Biochemist: The target is a guanylate kinase-like domain-containing protein from the Patescibacteria group.

Target sequence: MANNLFIISGPSGAGKDSVIRGLKKILPIKQLITTVSRPIRAGERQGRPYYFITKKQFKKNIKLNKFFEYDLHYNNYYGLTYQEINKTKGSKKIFYWQAEYQGVITAKKKRPEIIAIFINSPLKILIARMRQRETKMDEKIFKQRVNDTKEWLKHLAIYDYVVNNKQGKLDQTIKKVANIIRKNQKSIIDKK

Starting minibinder sequence: MRVEDVVDVKLFRKREDGRTRPYFAFLGRDGSPLAYLRLDLDLDDPEDRESLREYLEILEEALR

Co-folded model of the target and the binder:
Amino acid sequence: MANNLFIISGPSGAGKDSVIRGLKKILPIKQLITTVSRPIRAGERQGRPYYFITKKQFKKNIKLNKFFEYDLHYNNYYGLTYQEINKTKGSKKIFYWQAEYQGVITAKKKRPEIIAIFINSPLKILIARMRQRETKMDEKIFKQRVNDTKEWLKHLAIYDYVVNNKQGKLDQTIKKVANIIRKNQKSIIDKK
Amino acid sequence: MRVEDVVDVKLFRKREDGRTRPYFAFLGRDGSPLAYLRLDLDLDDPEDRESLREYLEILEEALR
């Protein structure tokens, strides 16, 4: 079925943020704001890019059933609230958020019509980018990160689309993702 | 579809837009397809053939 609700997913280093920045220039996409338990970083503020709460408050909100989906990633919680996803009811605008594969599993179970797009790069490129960013990284942590990246690929069956973000081809990747979004949105319109 | 319901993966390909594109069919216990996934690859490109081998290797390991 056609849908206006999208998840952008994929491993660290695959270029998801660069693809999203490009999409915003050519499509009227709206971000649903994820709630996170990690600390605010330099350049961030409440509601941009996330709602920041404590782990204690996050766990309380889980118990109160406030999350549509959530996951635990590197000792911090990430989740999309029902308050956020309910903003999409009755709207024909294009909405998206980012989630890890655990959150995608939960979201697709609850609403199979959500379109999940996996942004990938070849494994050897992802590994090379990890080494470039953190040349002094402990080898045990590095191996864990490589295994985490492979774990993402084992969950490919949950996604509706895979888009390979090839080195030097970001514009092509942006166009491919935009075409996926337009195609799925157009199918809703064509049902009329 | 649940990931745990998938017991096998089958590769097939289609000629699309002048290119040969690979797809996965994710199969359930009764052999019926639960989902289809179009891979963003062009099998006329050797680099994309190598990427397909990576996907197959990882997926087959995961389904054992």

Structural biologist: All the structures and outcomes here are computed predictions, not measurements, and real binding may differ.

Biochemist: The binder's loop residue D40 touches target V163, forms a salt bridge with K176 and hydrogen-bonds with N164. Should D40E be avoided?

Structural biologist: No, it greatly boosts predicted binding and becomes the current lead. E40 gives up the salt bridge and the N164 bonds, but pairs its backbone with target V162, rests against V163 and I180, and hydrogen-bonds through its backbone to K176. Binder R38 also gains a backbone bond with target D160. The longer side chain probably lets the binder's third strand align better with the target's strand.

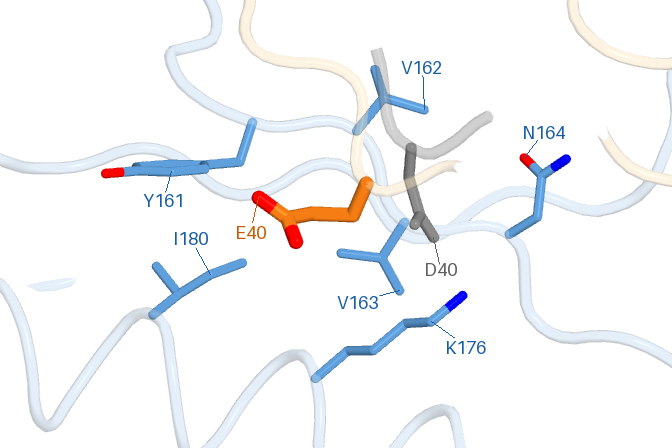
D40E near target V162, V163, K176 and I180, with the old side chain gray, the new one orange and target residues blue. These views use one predicted model apiece and draw its polar contacts as dashes; the description keeps to bonds found in a majority of the models.

Biochemist: Binder L37, in the third strand, touches target L156 and Y159 through V162. Y55, in the binder's helix, hydrogen-bonds to target N120 and N164 and touches L156 and V162. Is the variant with L37I and Y55S a stronger binder?

Structural biologist: No, it's predicted to be much weaker, with no reliable placement on the target. Losing tyrosine's ring and reach is a plausible cause, but the two replacements can't be separated here.

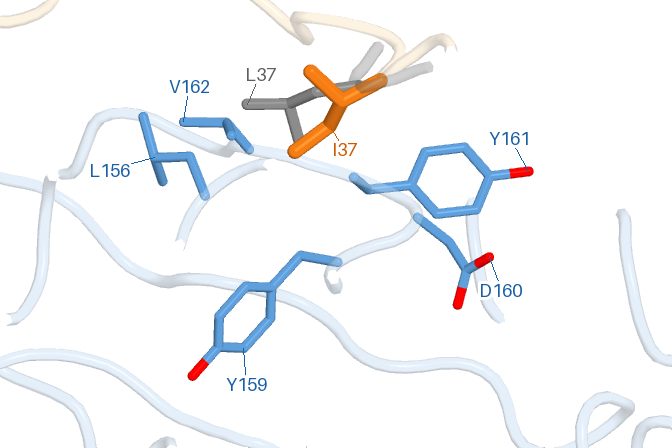
L37I with target L156, Y159, D160, Y161 and V162.

Biochemist: Predict the consequence of L37V alone for target engagement, shortening that same leucine.

Structural biologist: Probably stronger engagement, so it joins the current lead. V37 sits against target A157, Y159 and Y161. Binder E54 gains a hydrogen bond and contact with target L123, while binder L59 leaves target L156. Valine suits strands, and its compact shape may help the binder settle.

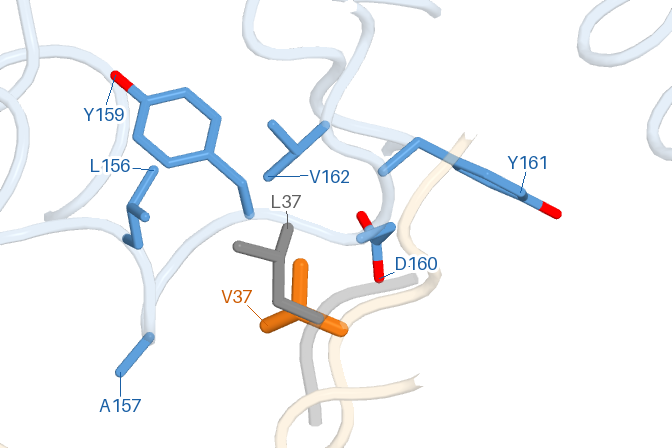
L37V with target L156, A157 and Y159 through V162.

Biochemist: E47, in the binder's helix, lies against target K166. If the current lead acquires E47K, which direction would binding move?

Structural biologist: Sharply downward, most likely, and no convincing complex emerges. The new lysine may repel target K166 and disturb its salt bridges with binder D45 and D48. E47 stays.

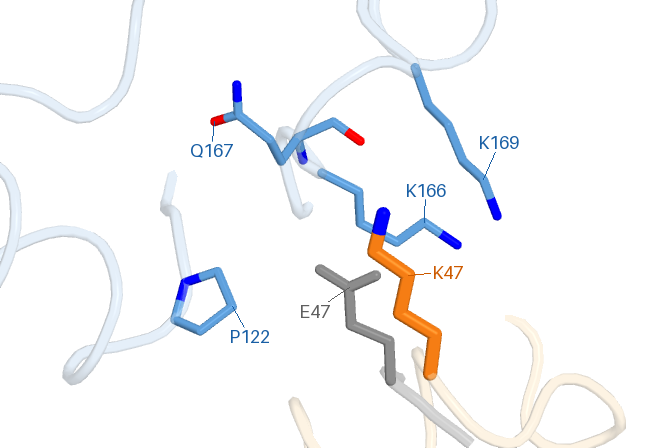
E47K, overlaid on the current lead's pose, with target P122, K166, Q167 and K169.

Biochemist: L56, also in the binder's helix, has no consistent target contact. If L56M were adopted, would it be worth keeping?

Structural biologist: Not especially; predicted binding barely changes, so leucine remains. Methionine makes no lasting contact either, and exchanging similar hydrophobic residues off the interface presumably matters little.

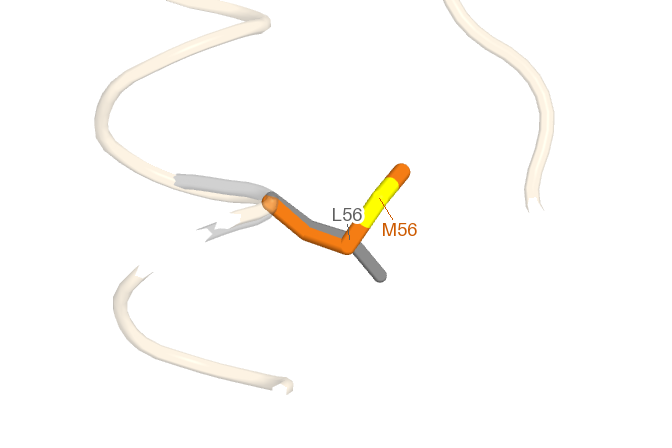
L56M, with no target residue close enough to draw.

Biochemist: Binder F26, in the second strand, rests on target L156 and A157. D48, in the binder's helix, hydrogen-bonds to target N164 and forms a salt bridge with K166. Give me a call on F26Y with D48Q: keep, cut, or indifferent?

Structural biologist: Cut; modelled binding worsens greatly, and the binder's position becomes uncertain. One replacement adds a hydroxyl beside a hydrophobic patch and the other removes a charge. Either or both could be responsible.

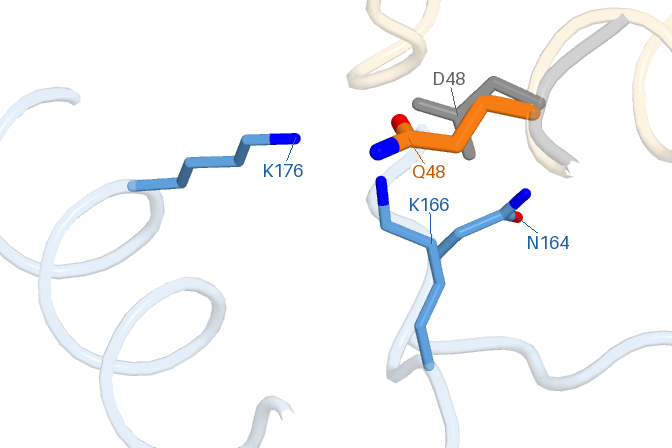
D48Q, overlaid on the current lead's pose, with target N164, K166 and K176.

Biochemist: Binder V37 touches target A157, Y159 and Y161. Should V37Q be avoided?

Structural biologist: Yes, predicted binding drops steeply. Glutamine hydrogen-bonds to the target backbone at L156 and Y159 and touches V162, but binder M1, V3 and F26 lose contact with target I158, H155 and L156, respectively. Accommodating a longer, polar side chain seems to cost more in surrounding packing than the new bonds repay.

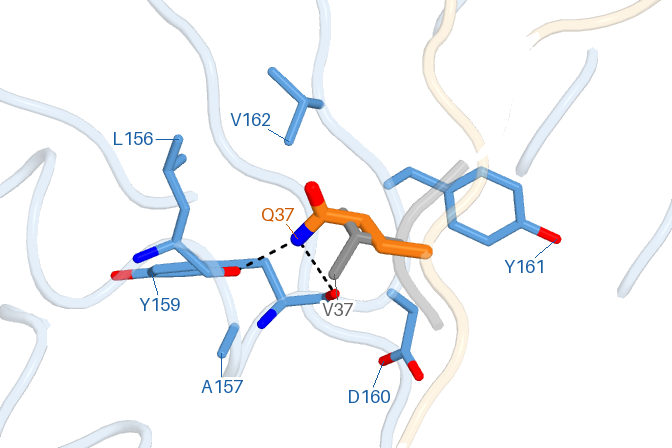
V37Q with target L156, A157 and Y159 through V162.

Biochemist: Back to binder F26, whose ring covers target L156 and A157. Is the F26P variant a stronger binder?

Structural biologist: No, it's expected to be far weaker, and it has no well-defined bound arrangement. Proline removes both the aromatic ring and a backbone hydrogen-bond donor, so it may damage the strand as well as the contact.

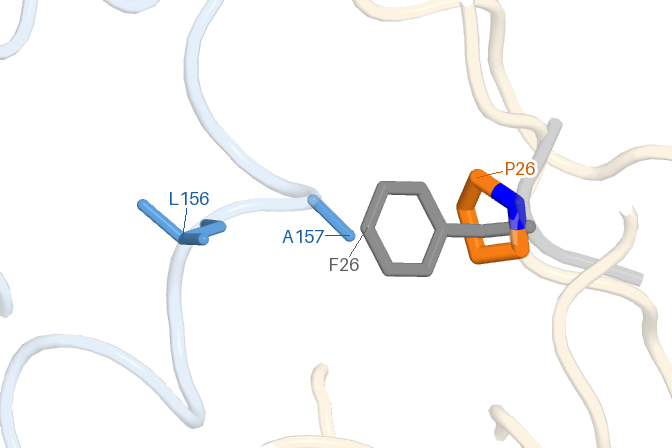
F26P with target L156 and A157.

Biochemist: Binder Y55 now hydrogen-bonds to target N120 and N164 and lies against N120, L153 and V162. Predict the consequence of Y55L for target engagement.

Structural biologist: Probably much weaker engagement, with no trustworthy pose to inspect. Leucine is hydrophobic but lacks the ring and hydroxyl, which suggests that this site needs tyrosine's combination of packing and hydrogen bonding.

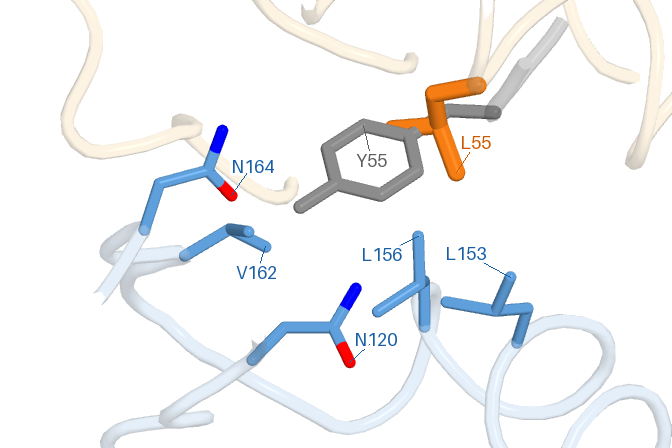
Y55L, overlaid on the current lead's pose, with target N120, L153, L156, V162 and N164.

Biochemist: R38, in the binder's third strand, pairs its backbone with target D160 and V162, touches Y161 and sits near the similarly charged K183. If the current lead acquires R38H, which direction would binding move?

Structural biologist: Probably nowhere; it stays flat in the prediction, and R38 is retained. Histidine preserves the backbone bonds and the contact with target Y161. Removing the like-charge pairing brings no evident benefit, so the backbone probably does most of the work.

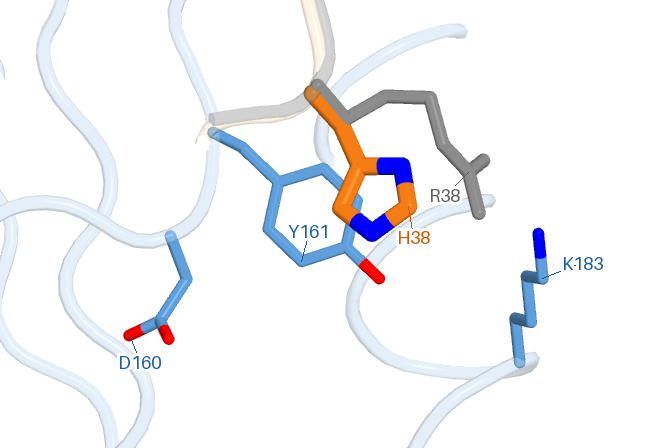
R38H with target D160, Y161 and K183.

Biochemist: F26W enlarges the binder's ring over target L156 and A157. If it were adopted, would it be worth keeping?

Structural biologist: No, predicted binding declines sharply. Tryptophan touches the same residues, while binder M1 loses target I158. The extra bulk might disturb nearby packing, but the contacts don't explain so large a drop.

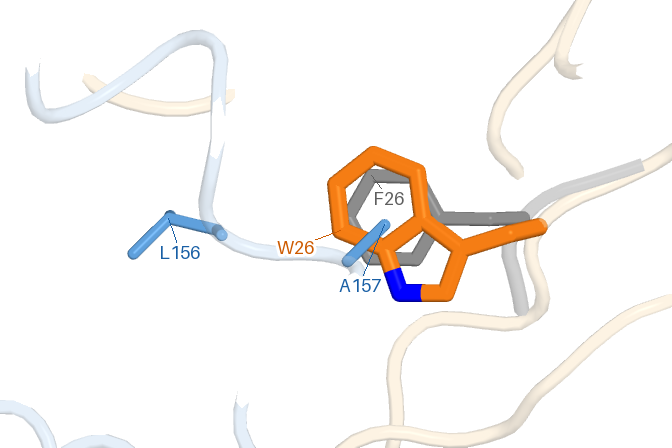
F26W with target L156 and A157.

Biochemist: S51, in the binder's helix, hydrogen-bonds to target N164. Your call on S51F: keep, cut, or indifferent?

Structural biologist: Cut; computed binding worsens. Phenylalanine reaches target N120, P122, V162 and N164, and binder F24 and I58 gain contact with target L156 and K150, respectively. However, both the serine's and binder Y55's hydrogen bonds to target N164 disappear, and binder L59 leaves target K154. The added packing apparently doesn't make up for those losses.

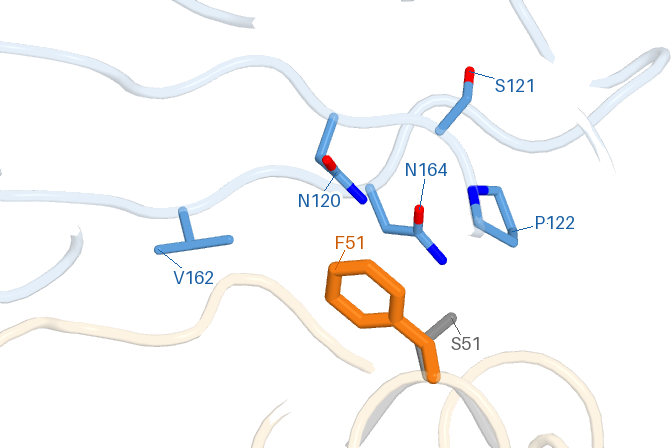
S51F with target N120, S121, P122, V162 and N164.

Biochemist: Binder D48 has that hydrogen bond to target N164 and salt bridge with K166. Should D48N be avoided?

Structural biologist: Yes, predicted binding falls a long way, and the binder can't be placed with confidence. Asparagine is nearly the same size as aspartate but neutral, which points to the negative charge as the important feature.

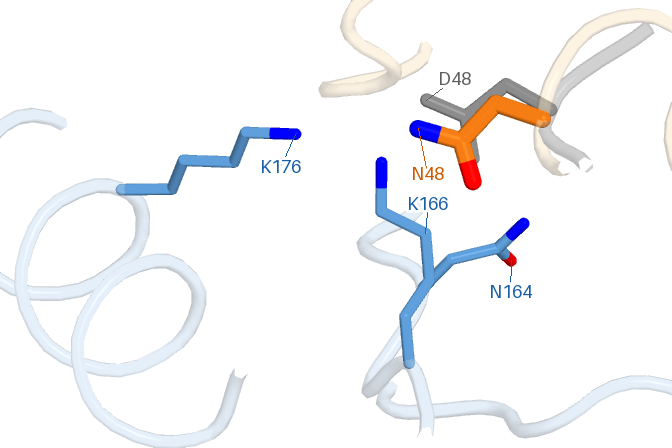
D48N, overlaid on the current lead's pose, with target N164, K166 and K176.

Biochemist: F24, in the binder's second strand, only grazes target L156. Is the F24Y variant a stronger binder?

Structural biologist: No, it's modelled as much weaker. Tyrosine makes the same glancing contact, and binder I58 even gains one with target K150. The contacts leave this result unexplained.

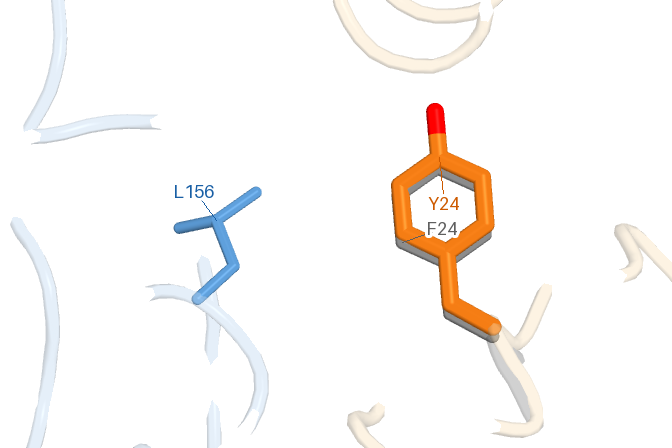
F24Y with target L156.

Biochemist: Binder E40 bonds through its backbone to target V162 and K176 and touches V163 and I180. Predict the consequence of E40Q for target engagement.

Structural biologist: Probably far weaker engagement. Glutamine keeps those interactions and adds packing against target V162, but binder V37 loses target Y161, and binder R38 is no longer near target K183. The charge may help in this lysine-rich area even without a salt bridge. Since aspartate also fares worse, both length and charge seem to matter.

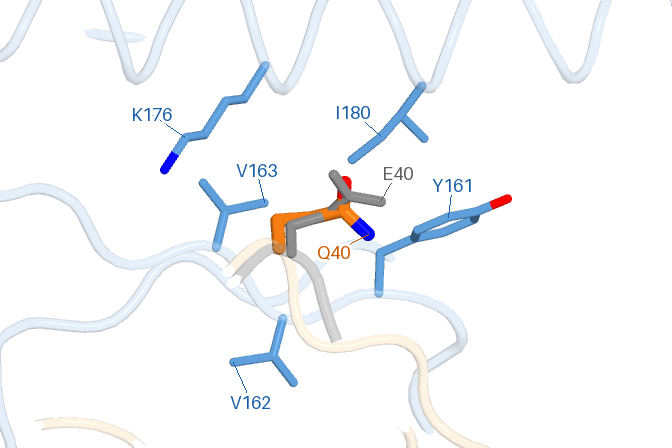
E40Q with target Y161, V162, V163, K176 and I180.

Biochemist: Binder L39, in the third strand, touches target V162, and binder L41, in the following loop, touches target N164. If the current lead acquires L39Y and L41E, which direction would binding move?

Structural biologist: Steeply downward, the prediction says. Y39 still touches target V162, while E41 hydrogen-bonds to target N164 and forms salt bridges with K166 and K176. Yet binder Y55 loses its contact with target V162 and its bond to N164, and binder L59 leaves target K154. Disturbing the helix may outweigh the new bridges, though neither replacement can be singled out.

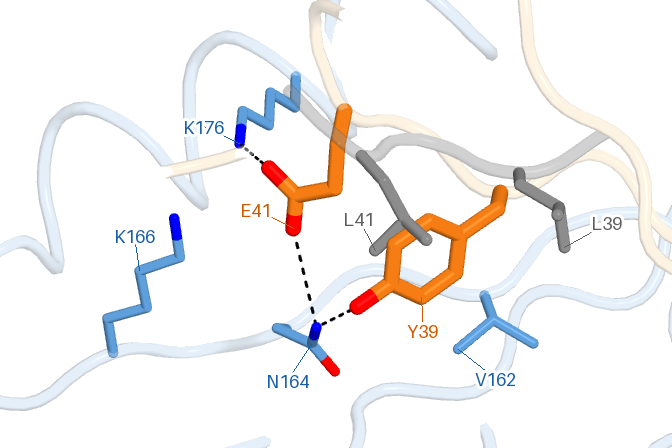
L39Y and L41E with target V162, N164, K166 and K176.

Biochemist: Return to binder E47, beside target K166. If E47Y were adopted, would it be worth keeping?

Structural biologist: Not especially; expected binding hardly moves, so E47 remains. Tyrosine touches target P122 and I125 as well as K166, perhaps offsetting the lost charge. The position seems to tolerate a neutral ring much better than a positive lysine.

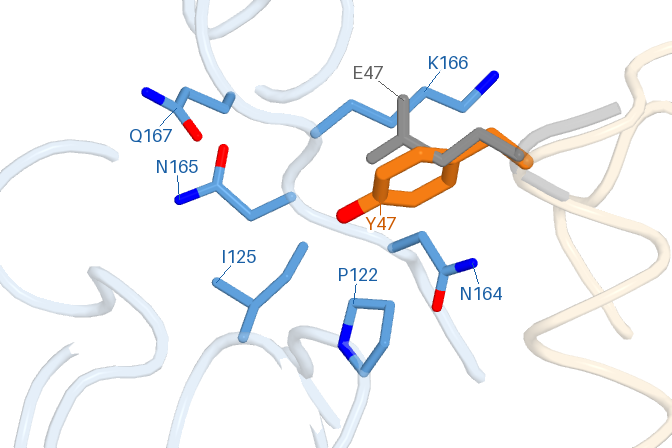
E47Y with nearby target residues including P122, I125 and K166.

Biochemist: Binder L11 and R21, in the first and second strands, make no consistent target contact. Give me a call on L11V with R21Y: keep, cut, or indifferent?

Structural biologist: Keep; predicted binding improves, and both enter the current lead. Neither new residue steadily touches the target. Elsewhere, binder E16 gains a salt bridge with target K183, and binder E40 and Y55 add packing against target V162 and N164, respectively. Binder L41 loses target N164, and binder E54 loses target L123. The benefit may come indirectly through the binder's sheet, and can't be assigned to either replacement alone.

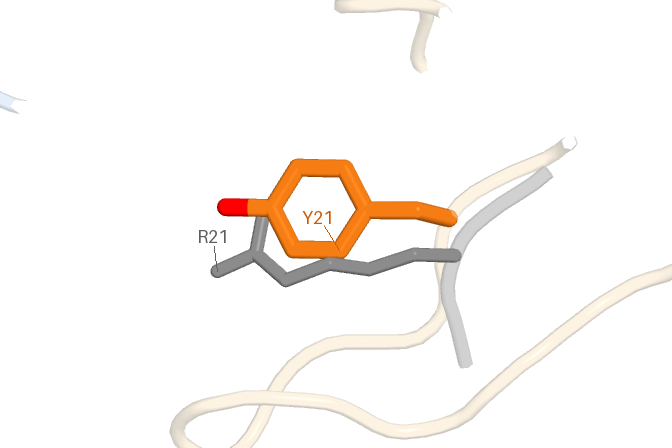
R21Y, with no target residue close enough to draw.

Biochemist: Which design comes out best overall?

Structural biologist: The one carrying L11V, R21Y, L37V and D40E. It has a confidently modelled interface and is predicted to bind far better than the starting design.

Its sequence is: MRVEDVVDVKVFRKREDGRTYPYFAFLGRDGSPLAYVRLELDLDDPEDRESLREYLEILEEALR

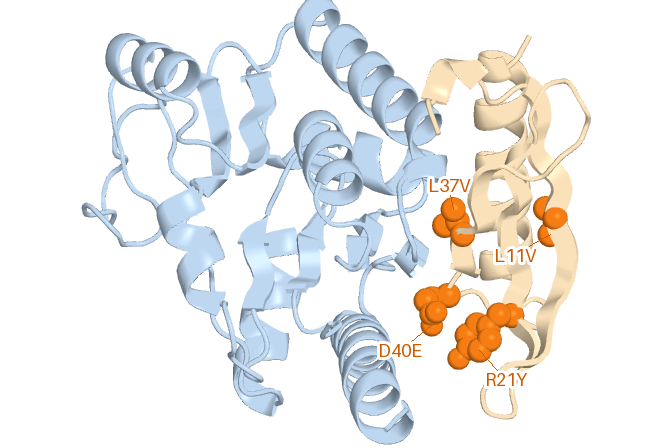
The whole final complex, with the target pale blue, the binder pale orange and side chains that differ from the start as orange spheres.

Biochemist: So what does this target want from a binder?

Structural biologist: The predictions favor backbone pairing with target D160 and V162, supplied by binder positions 38 and 40. Arginine or histidine serves at 38, while 40 prefers glutamate, lying along target V163 and I180. Around target L156, A157 and Y161, they favor a compact valine at binder position 37 and phenylalanine at 26. On the binder's helix, they favor tyrosine at 55 for target N120 and N164, a small hydrogen-bonding serine at 51, and aspartate at 48 facing target K166.

They disfavor, on the binder, lysine at 47, neutral amides at 40 or 48, glutamine at 37, proline or tryptophan at 26, tyrosine at 24, phenylalanine at 51 and leucine at 55. Extra contacts aren't expected to help when they cost binder Y55 its hydrogen bond to target N164 or strip the packing around target H155 to I158.